# Reviewing a minibinder interface with VapC

The target was ribonuclease VapC from Pseudomonadota, a member of a family known as the toxins of bacterial toxin–antitoxin systems. Its binding site combined hydrophobic helix surfaces and exposed loops with several charged side chains.

Target sequence: MSYLLDANALIALGWPAHEHHERMIRWFRAHARHGWATTAFTQAAFVRVISQPAFSGRPVAVSDIAEVLLRNTAHPKHRMLPMDFGFEHVLGCCTGGLRGHRQVTDAWLLALAVRHGVRLVTFDSGIGQLFATPDERARYLHTPA

Starting 66-residue binder: MPFFAYFFRSEEEIKKYLKYLKRKIEELIEEMRNGDDSDEKSKELRILAKIYKIYKKLYEEDKKND

All structures and binding outcomes here were inferred by computation, and none was measured. Each mutant was made from, and compared with, the best design up to that point, called the working design.

## Contacts from the N-terminal loop and helices

The first mutant combined F8K and Y55L. Binder Phe8, in the N-terminal loop, had grazed target Phe28 and His75, while Tyr55, in the second helix, had packed against and hydrogen-bonded to target His21. Relative to the working design, the pair was predicted to strongly disfavor complex formation. No reliable binding pose emerged. Leucine cannot make the tyrosine's hydrogen bond, but the lysine may also have contributed.

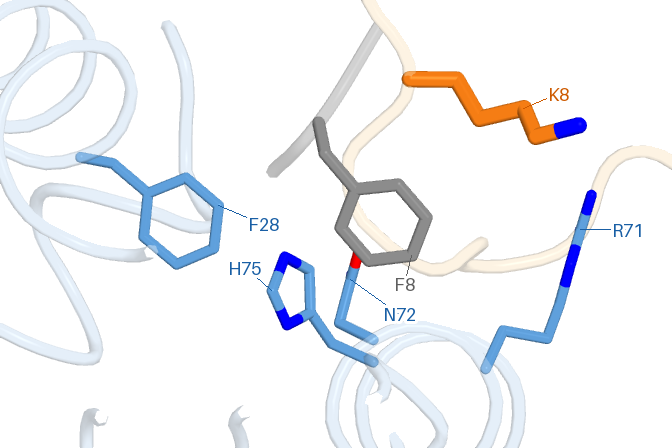
F8K, overlaid on the earlier design's pose near target Phe28, Arg71, Asn72 and His75, with the old side chain gray, the new one orange and target residues blue. These views use one predicted model apiece and draw its polar contacts as dashes; only those that persist from model to model count as bonds in the text.

K50R and L58K both altered the second helix. Lys50 had only skimmed target His18 and Glu19, whereas Leu58 had rested on target Ile25, Arg26 and Arg29. This mutant was likely a much poorer binder, and its placement was uncertain. A lysine at position 58 would plausibly trade hydrophobic packing for repulsion from the arginines.

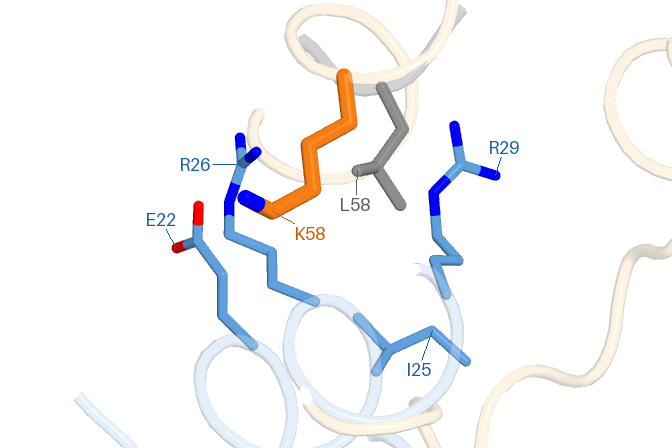
L58K, overlaid on the earlier design's pose beside target Glu22, Ile25, Arg26 and Arg29.

Y6R and E61R replaced binder Tyr6, which lay against target Arg71, and Glu61, which formed a salt bridge with target Arg26. With these substitutions, the binder was expected to bind far less strongly. The complex had no dependable pose, perhaps because each new arginine would face a target arginine.

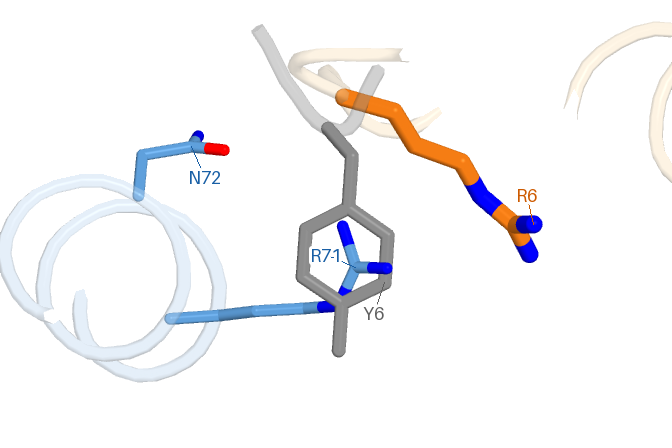
Y6R with target Arg71 and Asn72.

I14W enlarged a first-helix residue that had marginal contact with target Arg29. In the model, it strongly disfavored association. Trp14 still only brushed Arg29, while binder Ala5 gained packing on target Gly14 and Pro16, and Phe7 lost its contact with Gly14. These shifts did not clearly explain so large a penalty.

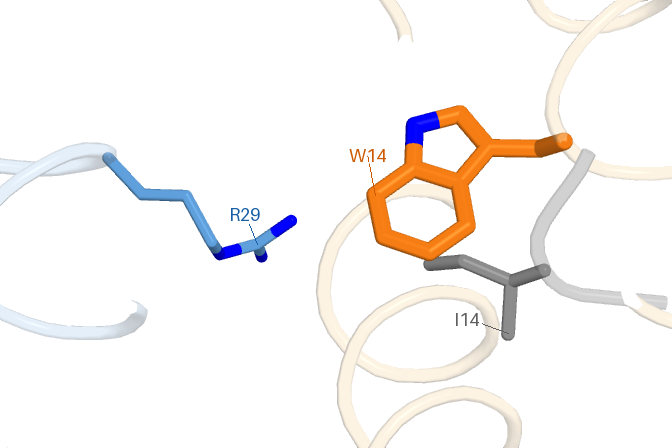
I14W beside target Arg29.

I54L and Y55F changed neighbors in the second helix that had contacted target Glu22 and His21, respectively. The result was probably a much weaker binder, with no well-defined pose. Although both substitutions were conservative, one altered side-chain branching and the other removed a hydrogen-bonding hydroxyl, and either could have mattered.

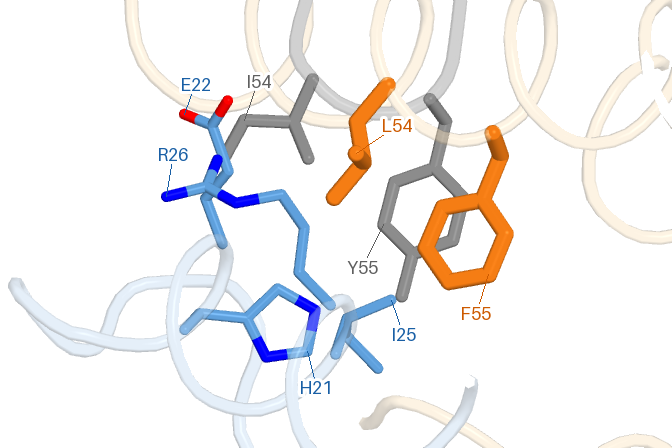
I54L and Y55F with target His21, Glu22, Ile25 and Arg26.

## The loop and its neighboring helices

F4L and A5G made adjacent loop residues smaller. Phe4 had packed among target Trp15, Ile50, Val60, Ile65 and Val68, and the backbone of Ala5 had hydrogen-bonded to target Asn72. The mutant was predicted to bind more strongly and became the working design. Leu4 contacted Trp15, Asp64, Ile65 and Val68. Gly5 kept the Asn72 bond and added a backbone-to-backbone hydrogen bond with target Gly14. Binder Met1 also gained packing on target Trp15 and Arg58, and Phe3 on Ala17. Glycine's conformational freedom and leucine's smaller bulk may have let the loop settle closer, though their contributions were not separated.

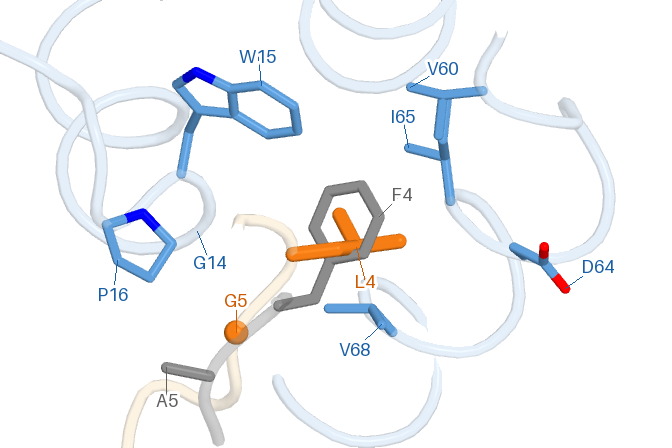
F4L and A5G among target Gly14, Trp15, Pro16, Val60, Asp64, Ile65 and Val68.

E13Q and I47Y replaced first-helix Glu13, which had a salt bridge with target Arg71, and second-helix Ile47, which sat on target Ala17. Together they appeared to make complex formation much less favorable. Gln13 made no persistent target contact, while Tyr47 stayed on Ala17. Binder Phe3, Tyr6 and Phe8 lost packing on target Ala17, Val68 and Asn72, respectively. The missing charge pair or the bulkier tyrosine could have unsettled the loop.

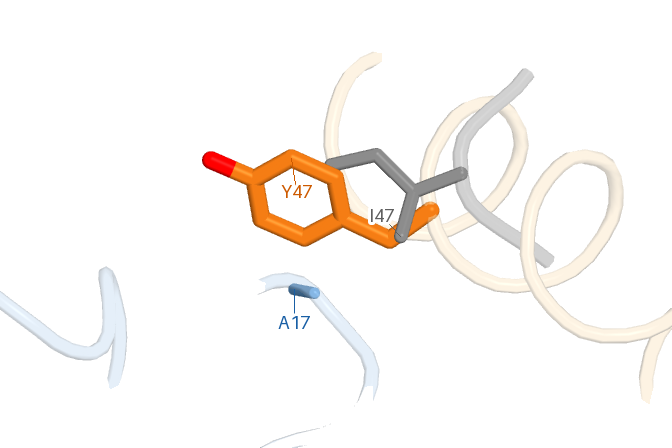
I47Y against target Ala17.

L4I and K57F came next. Leu4 had occupied the hydrophobic patch by target Trp15, and Lys57 had paired with target Glu22 while lying near the like-charged Arg26. This was likely a poorer binder than the working design. Ile4 exchanged the Asp64 contact for one with target Ile50, and Phe57 packed on Arg26 without the salt bridge. Relieving the repulsion apparently did not offset the lost charge pair, the altered shape at position 4, or both.

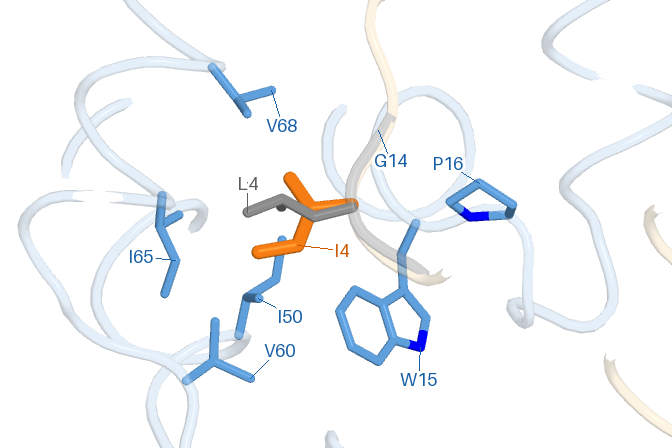
L4I among target Gly14, Trp15, Pro16, Ile50, Val60, Ile65 and Val68.

F7Y was combined with L58P. Phe7 had nestled among target Leu10, Leu13, Gly14, Phe28, Trp36 and Asn72, with its backbone hydrogen-bonded to Asn72, and Leu58 had covered target Ile25 and the nearby arginines. Computed binding was far weaker, and the binder could not be placed reliably. A hydroxyl may suit this largely nonpolar pocket poorly, and proline tends to disrupt helices.

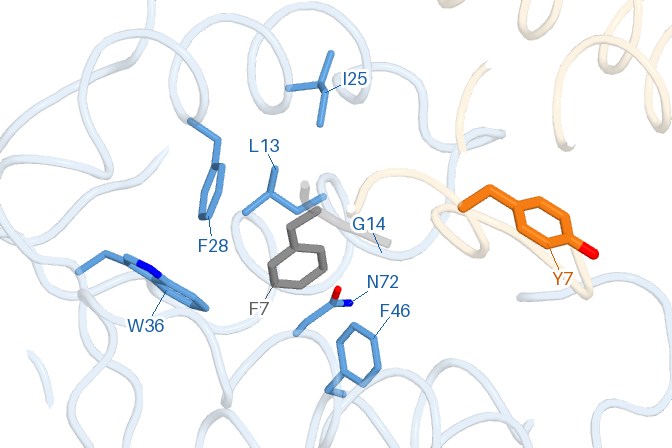
F7Y, overlaid on the earlier design's pose among target Leu13, Gly14, Ile25, Phe28, Trp36, Phe46 and Asn72.

E13R reversed the charge of the binder residue paired with target Arg71. The substitution was predicted to disfavor complex formation. Arg13 found no stable partner, binder Gly5 lost its bond to target Gly14, and Tyr6 lost contact with target Val68. As with the glutamine mutant, removing this glutamate coincided with lost loop contacts, suggesting that its salt bridge helped position the loop.

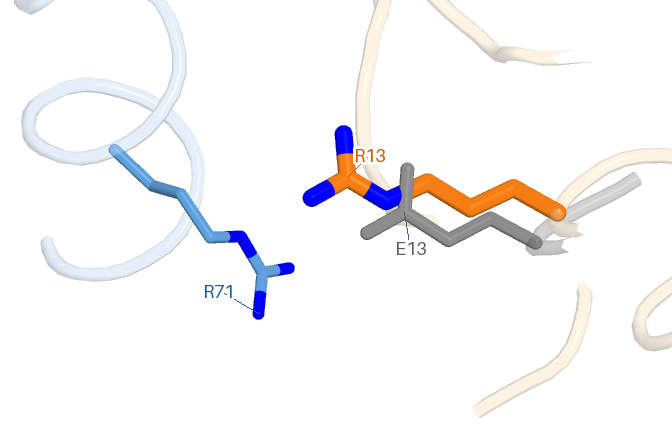
E13R near target Arg71.

L4M and Y6I changed the loop residues lying on the target's Trp15 patch and on its Val68 and Arg71, respectively. The model indicated a poorer binder. Met4 reached target Phe46 and Ile50 but left Asp64, Ile6 kept only Arg71, and binder Met1 lost Trp15. The methionine's longer reach may not have compensated for the packing lost elsewhere.

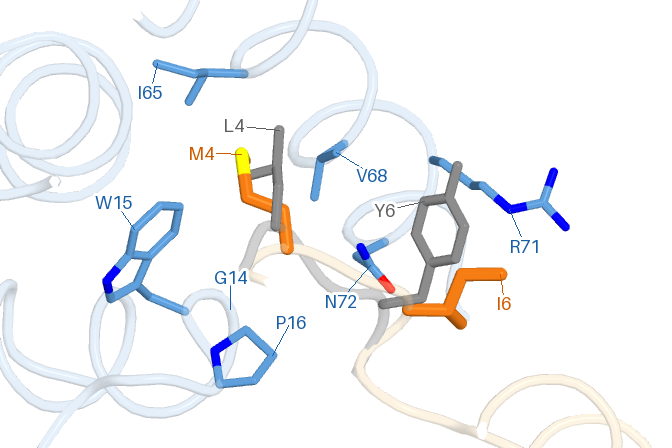
L4M and Y6I with target Gly14, Trp15, Pro16, Ile65, Val68, Arg71 and Asn72.

Y17N shortened a first-helix residue that had just grazed target Pro16. This mutant was expected to bind much less strongly. Asn17 made no lasting target contact, binder Met1 lost target Trp15 and Arg58, and Phe3 lost Ala17. The tyrosine may therefore have supported the binder's fold or its N-terminal loop.

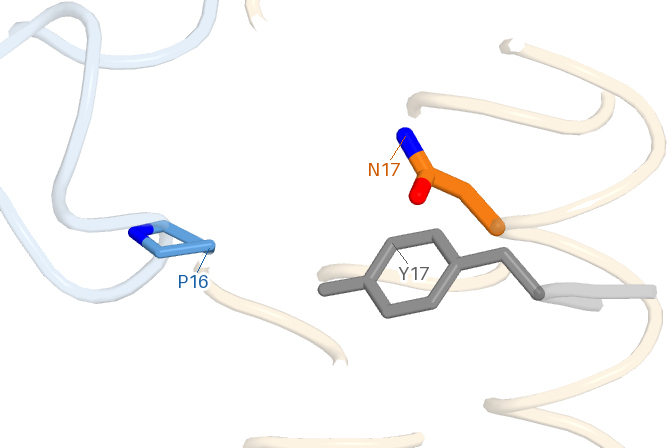
Y17N near target Pro16.

## The face of the second helix

K50H and L58N replaced Lys50, loosely adjacent to target Glu19, and Leu58, seated on target Ile25, Arg26 and Arg29. They seemed to strongly disfavor the modelled complex, which had no trustworthy pose. Like lysine and proline, asparagine would poorly reproduce leucine's packing within a helix, although each of these substitutions had come with another.

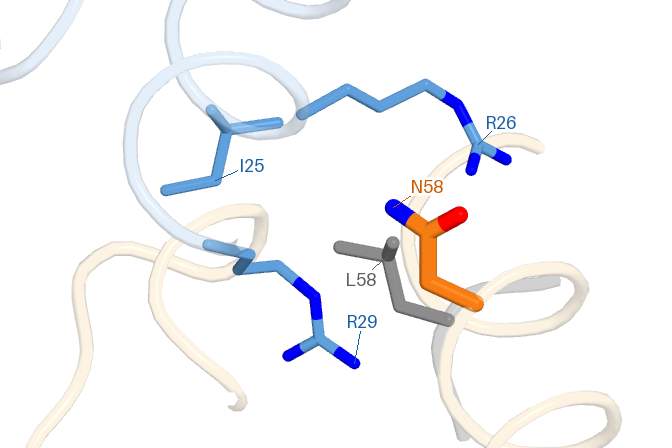
L58N, overlaid on the earlier design's pose beside target Ile25, Arg26 and Arg29.

I51F and I54R put larger side chains where isoleucines had met target Pro16 and Glu22, respectively. The mutant was likely a far poorer binder, and its pose was unresolved. Arginine might have paired with Glu22, but the added bulk may have kept the helix from lying against the target.

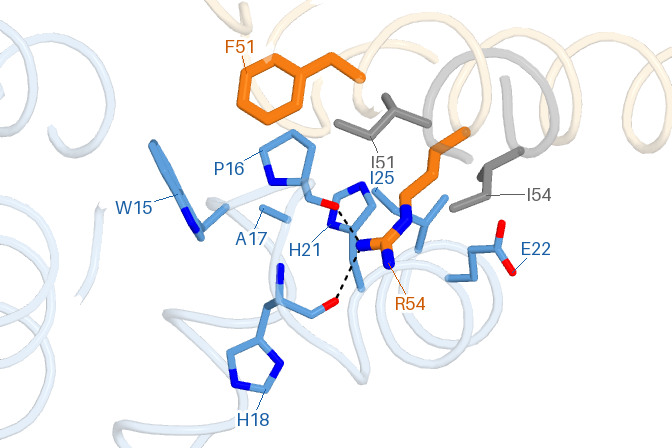
I51F and I54R with target Trp15, Pro16, Ala17, His18, His21, Glu22 and Ile25.

I47E introduced an acid where Ile47 had packed on target Ala17. Binding was predicted to be stronger, and this mutant became the working design. Glu47 retained the Ala17 contact and formed a salt bridge with target Arg58. Its methylene groups probably preserved the packing while its carboxylate supplied a charge pair that neither isoleucine nor tyrosine could offer.

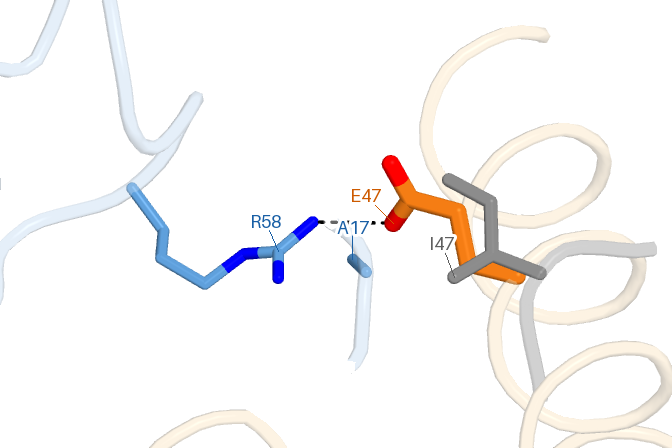
I47E with target Ala17 and Arg58.

## The surface around target Phe28

F7T and Y55F replaced Phe7, in the pocket lined by target Phe28 and Trp36, and Tyr55, hydrogen-bonded to target His21. The pair was computed to strongly disfavor complex formation, leaving no credible pose. Threonine would probably underfill the pocket, and phenylalanine lacks the hydroxyl, so either loss could have been responsible.

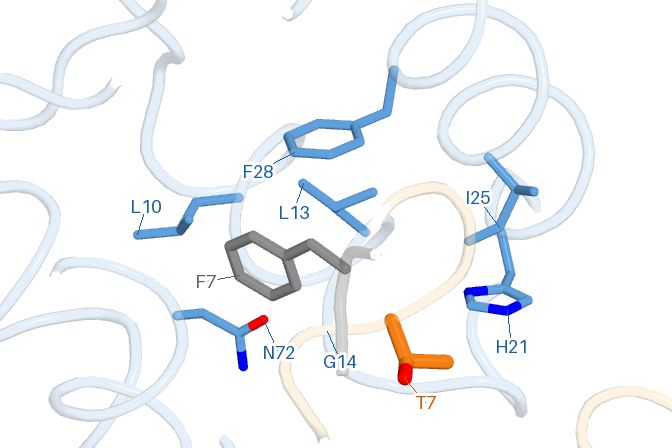
F7T among target Leu10, Leu13, Gly14, His21, Ile25, Phe28 and Asn72.

F8D was paired with K43R. Phe8 had lightly touched target Phe28, Arg71, Asn72 and His75, while second-helix Lys43 had no consistent target contact. This was likely a better binder, and it became the working design. Asp8 packed on Phe28 and His75 and hydrogen-bonded to His75, whereas Arg43 lay close to the like-charged target Arg58. The new hydrogen bond was a plausible source of the gain, but neither substitution was tested alone.

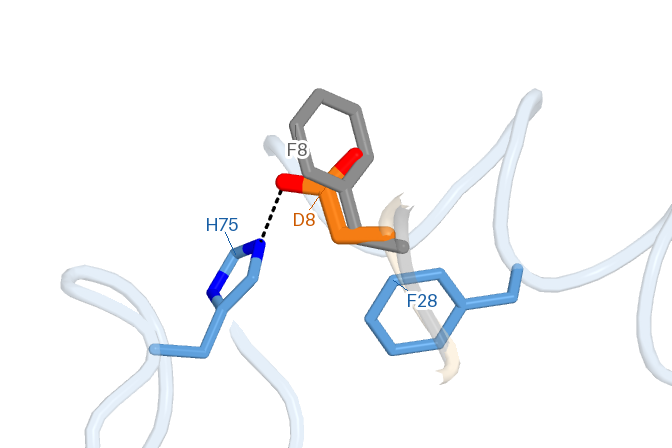
F8D beside target Phe28 and His75.

## What the target favors

The best design overall carried F4L, A5G, F8D, K43R and I47E. It was predicted to bind far better than the starting design, with a confidently modelled interface.

Final sequence: MPFLGYFDRSEEEIKKYLKYLKRKIEELIEEMRNGDDSDEKSRELRELAKIYKIYKKLYEEDKKND

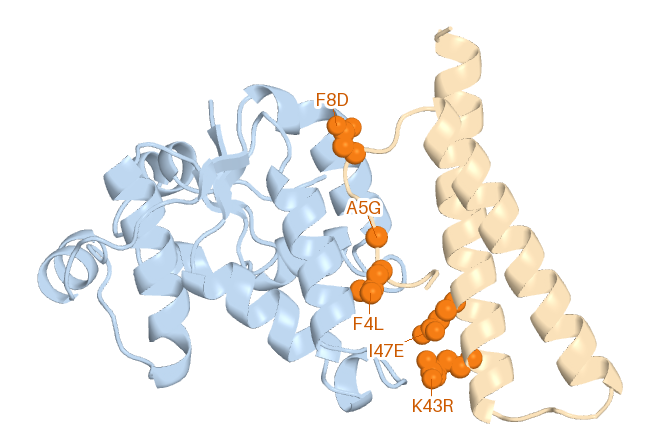
The whole final complex, with the target pale blue, the binder pale orange and side chains that differ from the start as orange spheres.

The predictions favored a closely fitted binder loop: leucine at position 4 on the target's Trp15 patch, glycine at 5 bonding through its backbone to Gly14 and Asn72, tyrosine at 6 over Val68 and Arg71, phenylalanine at 7 in the hydrophobic pocket, and aspartate at 8 beside His75.

Along the second helix, they favored keeping Ile51, Ile54 and Leu58 for packing, Tyr55 for its hydrogen bond to target His21, and Lys57 opposite target Glu22. Acidic residues at binder positions 47, 61 and 62 complemented target Arg58, Arg26 and Arg29, respectively. Most of these preferences rested on paired substitutions or modelled contacts, with Glu47 the only gain isolated to one residue.

The predictions argued against positive charges at binder positions 6, 13, 58 and 61, near target arginines, and against added bulk at 51 and 54 or proline in the contact helix. They also favored leaving first-helix Ile14 and Tyr17 in place, since substituting either carried a large predicted cost despite their slight contact with the target.